A nanobody on a DNA transformation protein from Vibrio, edit by edit

The surface at issue here is a patch of helices and loops on a DNA transformation protein from Vibrio; the sequence used may be only one domain of it. The binder is a nanobody of 119 residues. Every structure, and every effect on binding, came from a structure prediction model and its scoring of the interface; nothing was measured. Residues are numbered sequentially along each chain, so the nanobody numbers follow no antibody scheme.

Target sequence: MRAALEVAKAERETQAQAKPDRLKDLPNLRLATERMLKKAGIDTVESLQTLGSVEAYKAVQRTHTAEVSLELLWALEGAIEGKHWSVIPQNRRDELLRHL
Starting nanobody: EVQLVESGGGLVQPGGSLRLSCAASGFTFSDYNMSWVRQAPGKGLEWVSYISSNGRYTNYADSVKGRFTISRDNSKNTLYLQMNSLRAEDTASYYCARDDGYDGGRDVWGQGTLVTVSS

Structure prediction before any mutation:
Amino acid sequence: MRAALEVAKAERETQAQAKPDRLKDLPNLRLATERMLKKAGIDTVESLQTLGSVEAYKAVQRTHTAEVSLELLWALEGAIEGKHWSVIPQNRRDELLRHL
Amino acid sequence: EVQLVESGGGLVQPGGSLRLSCAASGFTFSDYNMSWVRQAPGKGLEWVSYISSNGRYTNYADSVKGRFTISRDNSKNTLYLQMNSLRAEDTASYYCARDDGYDGGRDVWGQGTLVTVSS
Repeated sequence: MRAALEVAKAERETQAQAKPDRLKDLPNLRLATERMLKKAGIDTVESLQTLGSVEAYKAVQRTHTAEVSLELLWALEGAIEGKHWSVIPQNRRDELLRHL
Repeated sequence: EVQLVESGGGLVQPGGSLRLSCAASGFTFSDYNMSWVRQAPGKGLEWVSYISSNGRYTNYADSVKGRFTISRDNSKNTLYLQMNSLRAEDTASYYCARDDGYDGGRDVWGQGTLVTVSS
């Protein structure tokens, strides 16, 4: 009885935080960044989440005419995690950099 | 001219509640994701909460999850923060911010509204 109630409560809380429909609705991302991602073949929230921040960043680098800063990598990681980029800890940032 | 005006701050006892408002003008409010950010006395800025432009996605800093609720009414160009179960550590100036994103230049901020939680 108690365990089932805890599961049902967790499911309702998860549903209250449903995933956004569009890339621009994720934290750290706006319409211009959504366009950059779409040019790189990353059209949906699901495809960004599947690809991950490092590979998405590399895909944008390959399709963007100007140099792309590391701020985009932090923005993408935060967007995938559902967090503002500034709260990403340094050890996580170092891990991402090792995979570039 | 783009403006964000916060209101609703004040003095409240621990365990109390406040609702902050942020009135937006000078831009198409429904096109922008919005945030609440706070600054405690003598401290740096701390991100509090985020809401997508259509209101369907929200997220919160761990320190406020379960106590604060962000919402928006795009028909009234207004952003809200419902703050429940307030604690002394929530004492801060609260700012609403327009999220201009990675390549959007400077975020737009209001002047802030002071929340003091004290017995």

The target's patch mixed charge with grease. Asp21, Lys24, Asp25 and Arg30 supplied the charges, while Pro27, Met36 and Leu72 offered nonpolar surface. In the starting pose, the nanobody's CDR1 lay near Lys24 and Arg30, and its CDR2 ran along Asp21, Asp25 and Pro27. Its CDR3 placed Tyr102 on Met36, Glu71 and Leu72, with Asp103 beside Ala32 and Thr33. Each mutant below was built on the running best and compared with it.

1. The first mutant carried two CDR2 edits, Y50F/S53R, and its predicted binding was improved, so both edits were carried forward. The binder's Tyr50 had hydrogen-bonded to the backbone of the target's Asp25 and packed on Leu26 and Pro27; Phe50 packed on Pro27 and His84 instead. Ser53 had made only light contact with Lys24 and Asp25, whereas Arg53 formed a salt bridge with Asp25, despite sitting near the like charge of Lys24. The whole pose shifted, and the binder's Asn33 lost its hydrogen bond to the backbone of Lys24. The new charge pair probably helped, but the two edits were not separated.

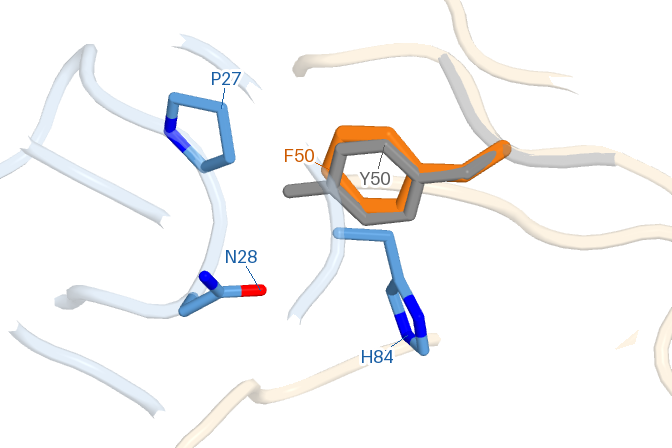
Close-up of Y50F, with the old binder laid onto the new pose: old side chain gray, new one orange, and the target's Pro27, Asn28 and His84 blue. Throughout, dashed lines are the polar contacts of just the one model drawn; the discussion ignores those that don't recur across predictions.

2. Next came D100W, in CDR3, a much poorer predicted binder than the running best, which stayed as it was. Asp100 had formed a salt bridge with the target's Arg30. With tryptophan there, the model settled on no pose it trusted, so there were no new contacts to read. The likely reason is size: a large aromatic ring replaced a small charged group.

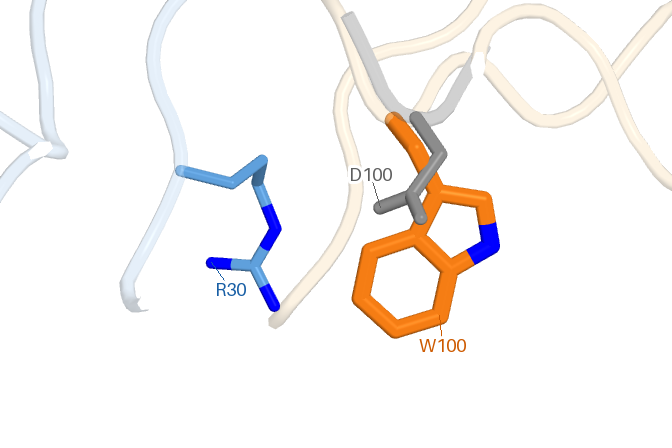
Close-up of D100W beside the target's Arg30.

3. The edit D100E left predicted binding essentially unchanged, and it was not kept. Glutamate has the same charge as aspartate and a slightly longer side chain, and it kept the salt bridge with the target's Arg30. The binder's Tyr32 lost its hydrogen bond to that same arginine, with no clear effect on the score. Keeping the charge probably explains the near tie.

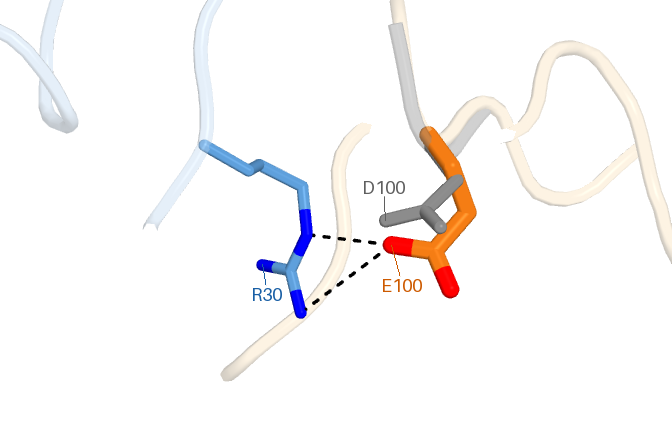
Close-up of D100E beside the target's Arg30.

4. G101H, one position along in CDR3, brought a large predicted loss, and the running best stood. Gly101 had only brushed against the target's Asn28 and Trp85. Once histidine replaced it, the model no longer offered a reliable pose. Glycine has no side chain, so the added bulk was probably hard to fit in a spot this close to the target.

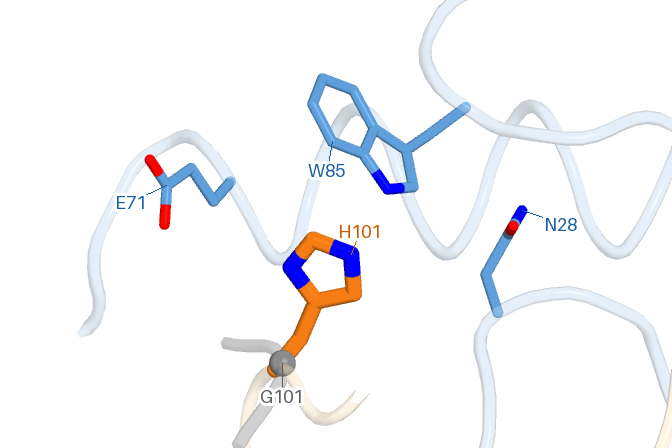
Close-up of G101H near the target's Asn28, Glu71 and Trp85.

5. The CDR1 edit N33H scored far above the running best and replaced it. Asn33 had been left with slight contacts to the target's Leu26, Asn28 and Leu29. His33 packed on Asp25 and Arg30, and its side chain hydrogen-bonded to the backbone of Leu26 and Leu29. Nearby, the binder's Asn54 also came to pack on Asp25. Histidine is larger than asparagine and still polar, which plausibly let it fill the space and bond to the exposed backbone at once.

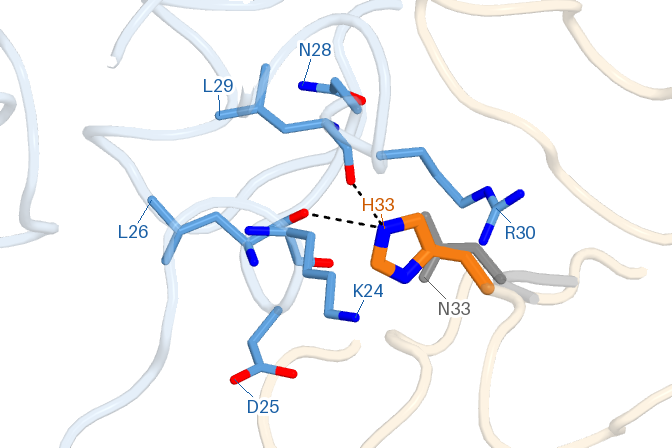
Close-up of N33H with the target's Lys24, Asp25, Leu26, Asn28, Leu29 and Arg30.

6. The sixth mutant joined D31I in CDR1 to D100Y in CDR3, and its predicted binding was greatly reduced; neither edit was kept. Both positions had faced the target's Arg30, Asp31 through a backbone hydrogen bond and Asp100 through its salt bridge. No dependable pose came back. The pair removed two negative charges near an arginine, which may have hurt, but the result cannot be assigned to either edit.

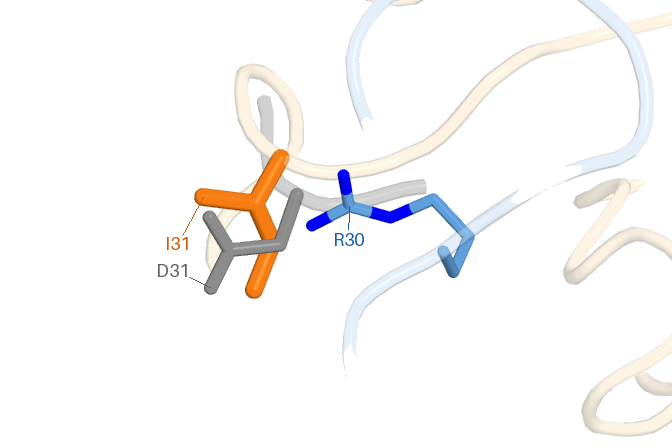
Close-up of D31I beside the target's Arg30.

7. With D103N, in CDR3, predicted binding was reduced, a plain loss rather than a collapse, and aspartate stayed. Asp103 had packed on the target's Arg30 and Ala32, and its side chain had hydrogen-bonded to Thr33 and to the backbone of Leu31, Ala32 and Thr33. Asn103 kept the Thr33 bonds and the packing on Ala32, but lost the rest. Asparagine is nearly the same size, so the missing negative charge is the likeliest cause.

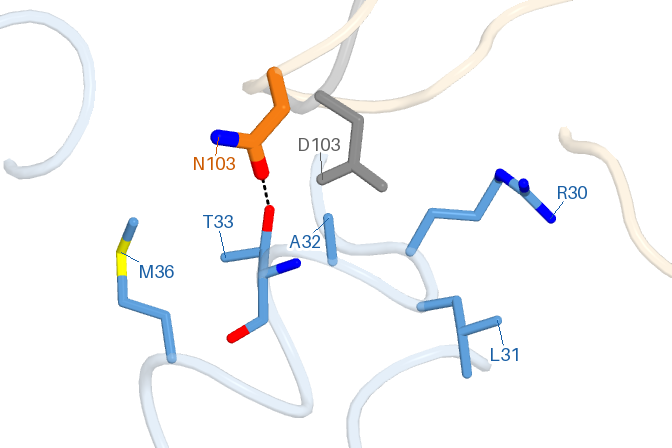
Close-up of D103N with the target's Arg30, Leu31, Ala32, Thr33 and Met36.

8. D31G came out about level with the running best and was not adopted. The contact at position 31 was a hydrogen bond from the binder's backbone to the target's Arg30, and it survived the loss of the side chain. In CDR3, Tyr102 lost a hydrogen bond to Ser69, with little visible cost. It seems that the aspartate side chain itself contributed little here.

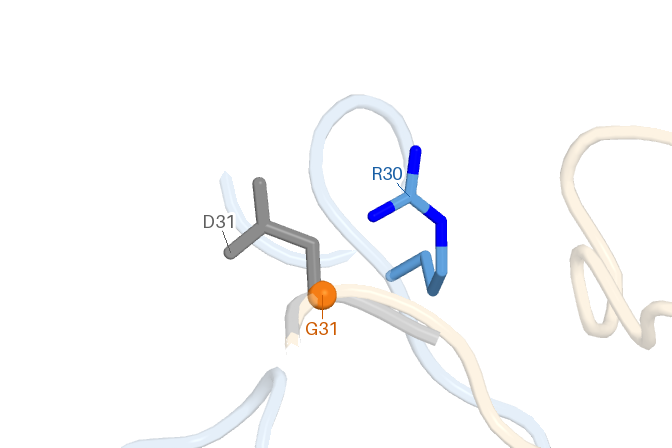
Close-up of D31G beside the target's Arg30.

9. D31Q, at the same position, also made no real difference to the score, and the running best remained. Gln31 is longer than aspartate and uncharged, yet the backbone hydrogen bond to the target's Arg30 was again intact. This fits the idea that the backbone, not the side chain, does the work at this position.

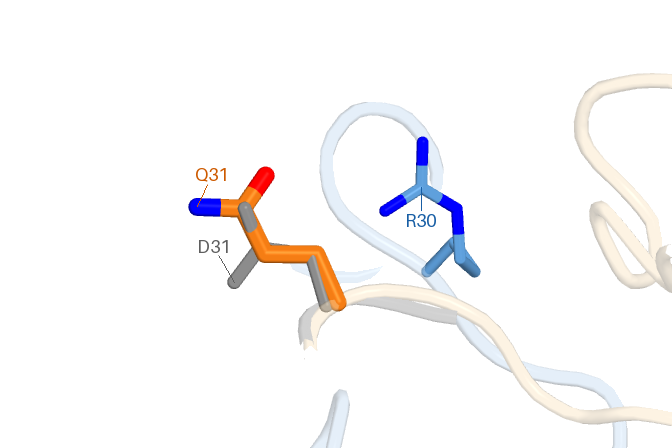
Close-up of D31Q beside the target's Arg30.

10. The pair Y32H/Y57R, one edit in CDR1 and one in CDR2, was a poorer predicted binder, and both tyrosines stayed. His32 still packed on the target's Arg30 but lost the hydrogen bond Tyr32 had made to it. Arg57 gained a salt bridge with Asp21, yet gave up Tyr57's packing on Pro27 and Gly82. The lost aromatic contact may have outweighed the new charge pair, though the edits were never tried apart.

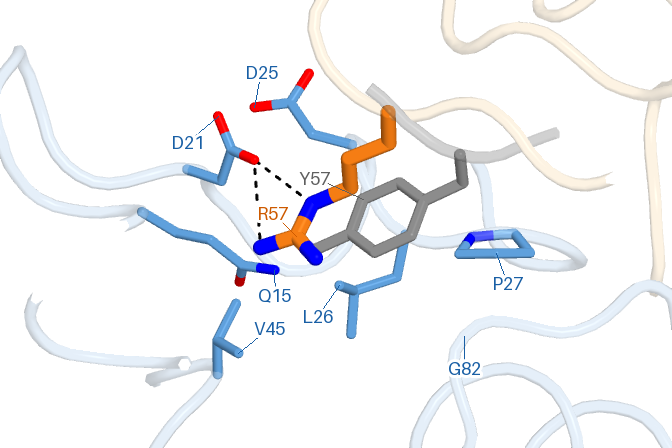
Close-up of Y57R with the target's Asp21, Leu26, Pro27 and Gly82 among the residues drawn.

11. D100L returned to CDR3 and gave a predicted gain, a plain one, so leucine entered the running best. The salt bridge between Asp100 and the target's Arg30 disappeared, and Leu100 packed on that arginine instead. The binder's Tyr102 also gained packing on Met36, while Tyr32 lost its hydrogen bond to Arg30. The salt bridge was apparently dispensable, and a mid-sized nonpolar side chain seems to suit this spot.

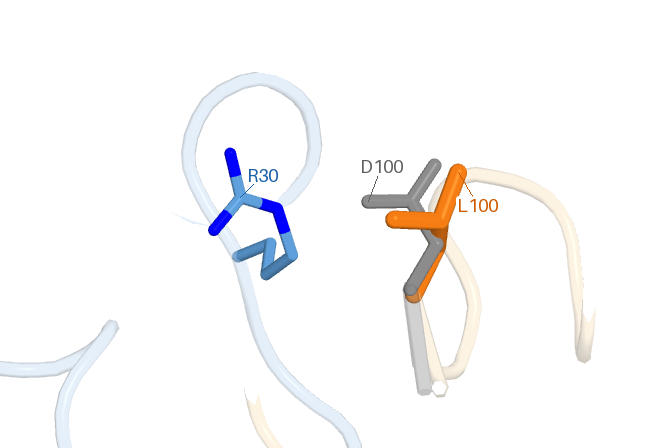
Close-up of D100L beside the target's Arg30.

12. F50Y/R53K, two edits in CDR2, scored far below the running best, and neither was kept. The contacts hardly hint at why. Tyr50 packed on the target's Pro27 and His84, just as Phe50 had, and Lys53 kept the salt bridge with Asp25 while still lying close to Lys24. A loss this large is not explained by the contacts, and the two edits cannot be told apart.

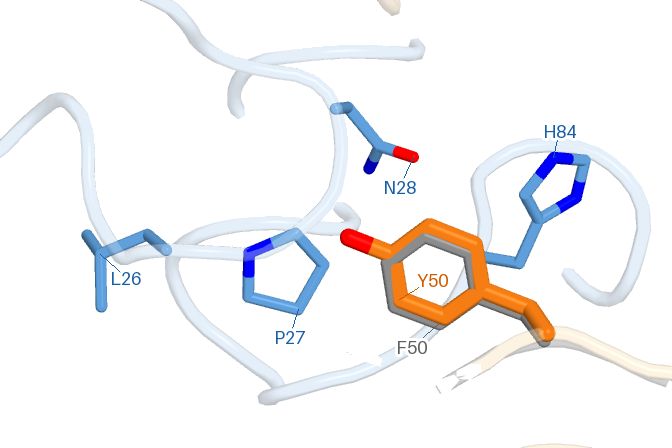
Close-up of F50Y with the target's Leu26, Pro27, Asn28 and His84.

13. The mutant R56D/Y102F, with one edit in CDR2 and one in CDR3, suffered a large predicted loss, and the running best held. Arg56 had formed a salt bridge with the target's Asp21. Tyr102 had packed on Met36, Glu71 and Leu72, with a side-chain hydrogen bond to the backbone of Ser69. The model found no pose it could stand behind. Asp56 would set two negative charges near each other, a likely handicap, but the share due to Y102F is unknown.

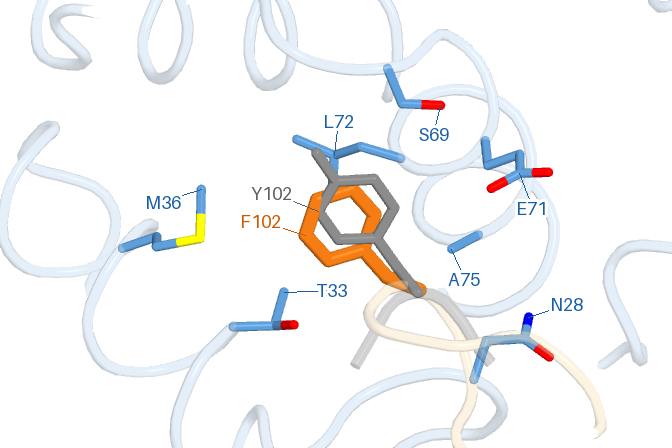
Close-up of Y102F with the target's Asn28, Thr33, Met36, Ser69, Glu71, Leu72 and Ala75.

14. R53S/D99R, spanning CDR2 and CDR3, was another much poorer predicted binder, and it was set aside. Arg53 had held its salt bridge with the target's Asp25, and Asp99 had hydrogen-bonded to His84. Neither contact could be followed, because the predicted pose was unreliable. One edit removed a charge and the other reversed one, and the loss may stem from either or both.

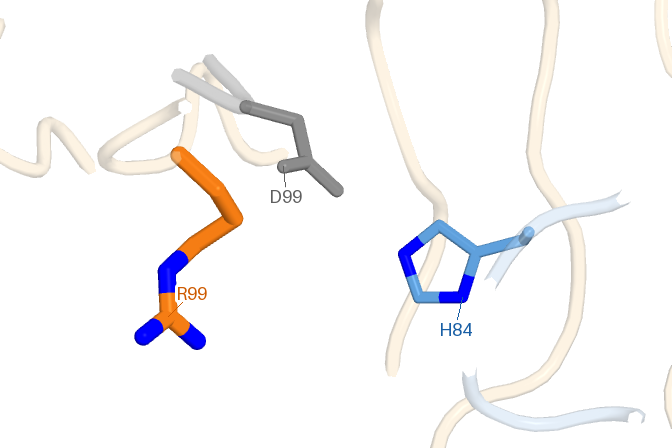
Close-up of D99R beside the target's His84, with the variant laid onto the earlier design's pose.

15. In D99Y/D103L, both edits fell in CDR3, and predicted binding dropped sharply; the running best was untouched. The edits replaced Asp99, bonded to the target's His84, and Asp103, bonded to Thr33 and to the backbone of Leu31, Ala32 and Thr33. Once more there was no trustworthy pose. Leucine cannot make the side-chain hydrogen bonds of Asp103, which may be part of the story, but this mutant alone cannot divide the blame.

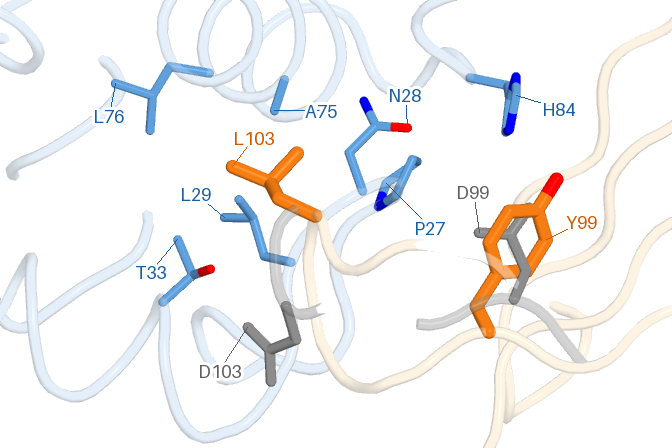
Close-up of D103L and D99Y, laid onto the earlier design's pose, with the target's Asn28, Thr33, Ala75 and His84 among the residues drawn.

16. F50L, a single CDR2 edit, left predicted binding far worse, so phenylalanine stayed. Phe50 had packed on the target's Pro27 and His84. Leucine is nonpolar too, but smaller and without a ring, and the model lost confidence in the pose. The aromatic face of Phe50 was probably important against that proline and histidine.

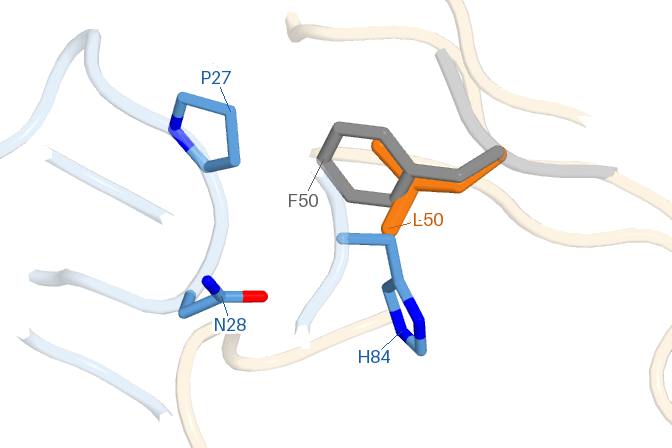
Close-up of F50L with the target's Pro27, Asn28 and His84, laid onto the earlier design's pose.

17. D103Y/R106L, both in CDR3, also scored far below the running best and went no further. Asp103 had carried its network of hydrogen bonds to the target's 31 to 33 stretch, while Arg106 had merely grazed His84. No convincing pose emerged. Tyrosine is much bulkier than aspartate and uncharged, so D103Y is the likelier culprit, though R106L was not tested alone.

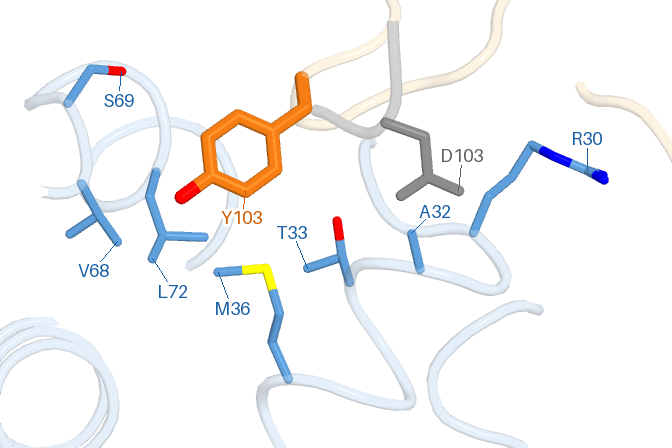
Close-up of D103Y with the target's Arg30, Ala32, Thr33, Met36, Val68, Ser69 and Leu72, laid onto the earlier design's pose.

18. D99Y was then tried by itself, and the predicted loss was again large; aspartate stayed. Asp99's hydrogen bond to the target's His84 was the contact at stake, and the pose was once more too uncertain to read. So D99Y is enough to cause a severe loss without D103L, whose own effect remains open. The change from a small acid to a bulky ring is the probable reason.

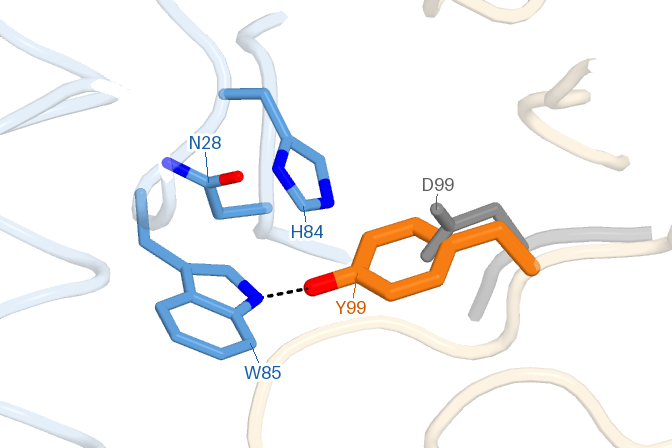
Close-up of D99Y with the target's Asn28, His84 and Trp85.

19. S35D, in CDR1, left the score about where it was, and serine was retained. Both Ser35 and Asp35 made only slight contact with the target's His84. The binder's Arg53 gained some packing on Lys24, without a clear benefit. A side chain that meets so little of the target probably has little influence on binding in the model.

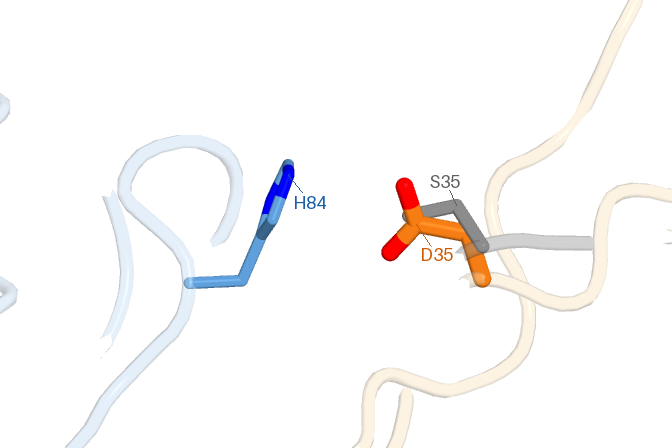
Close-up of S35D beside the target's His84.

The overall best was therefore the mutant from paragraph 11, which differs from the start by Y50F, S53R, N33H and D100L. It is a far better predicted binder than the starting design, and the model is confident in its interface.

Final nanobody: EVQLVESGGGLVQPGGSLRLSCAASGFTFSDYHMSWVRQAPGKGLEWVSFISRNGRYTNYADSVKGRFTISRDNSKNTLYLQMNSLRAEDTASYYCARDLGYDGGRDVWGQGTLVTVSS

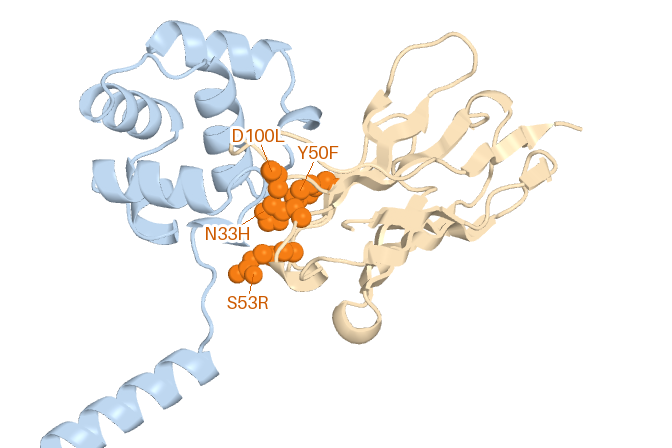
The whole final complex, with the target pale blue, the binder pale orange, and the side chains that differ from the start shown as orange spheres.

What does this target want from a binder? The predictions favor a polar side chain with some size at position 33, where histidine reaches the backbone of the target's Lys24, Leu26 and Leu29. At position 50 they favor phenylalanine against Pro27 and His84: leucine alone failed badly, and the return to tyrosine failed alongside R53K. Position 53 appears to suit arginine, paired with Asp25, but it was only ever changed together with another residue.

In CDR3, the predictions favor keeping Asp99 near His84 and Asp103 beside Arg30 and Thr33. Even the mild change to asparagine at 103 cost something, and bulky tyrosine at 99 cost a great deal. Position 100 takes aspartate or glutamate, prefers leucine, and does not tolerate tryptophan. Gly101 is best left without a side chain as large as histidine. Tyr102 covers Met36, Glu71 and Leu72, and Arg56 pairs with Asp21; both look worth keeping, although they were changed only together. The same caution applies to Tyr32 and Tyr57.

Positions 31 and 35 are more forgiving: glycine and glutamine at 31, and aspartate at 35, scored about the same. The main things to avoid, as the predictions have it, are extra bulk where CDR3 sits close to the target and the loss of the acids that meet His84, Arg30 and Thr33.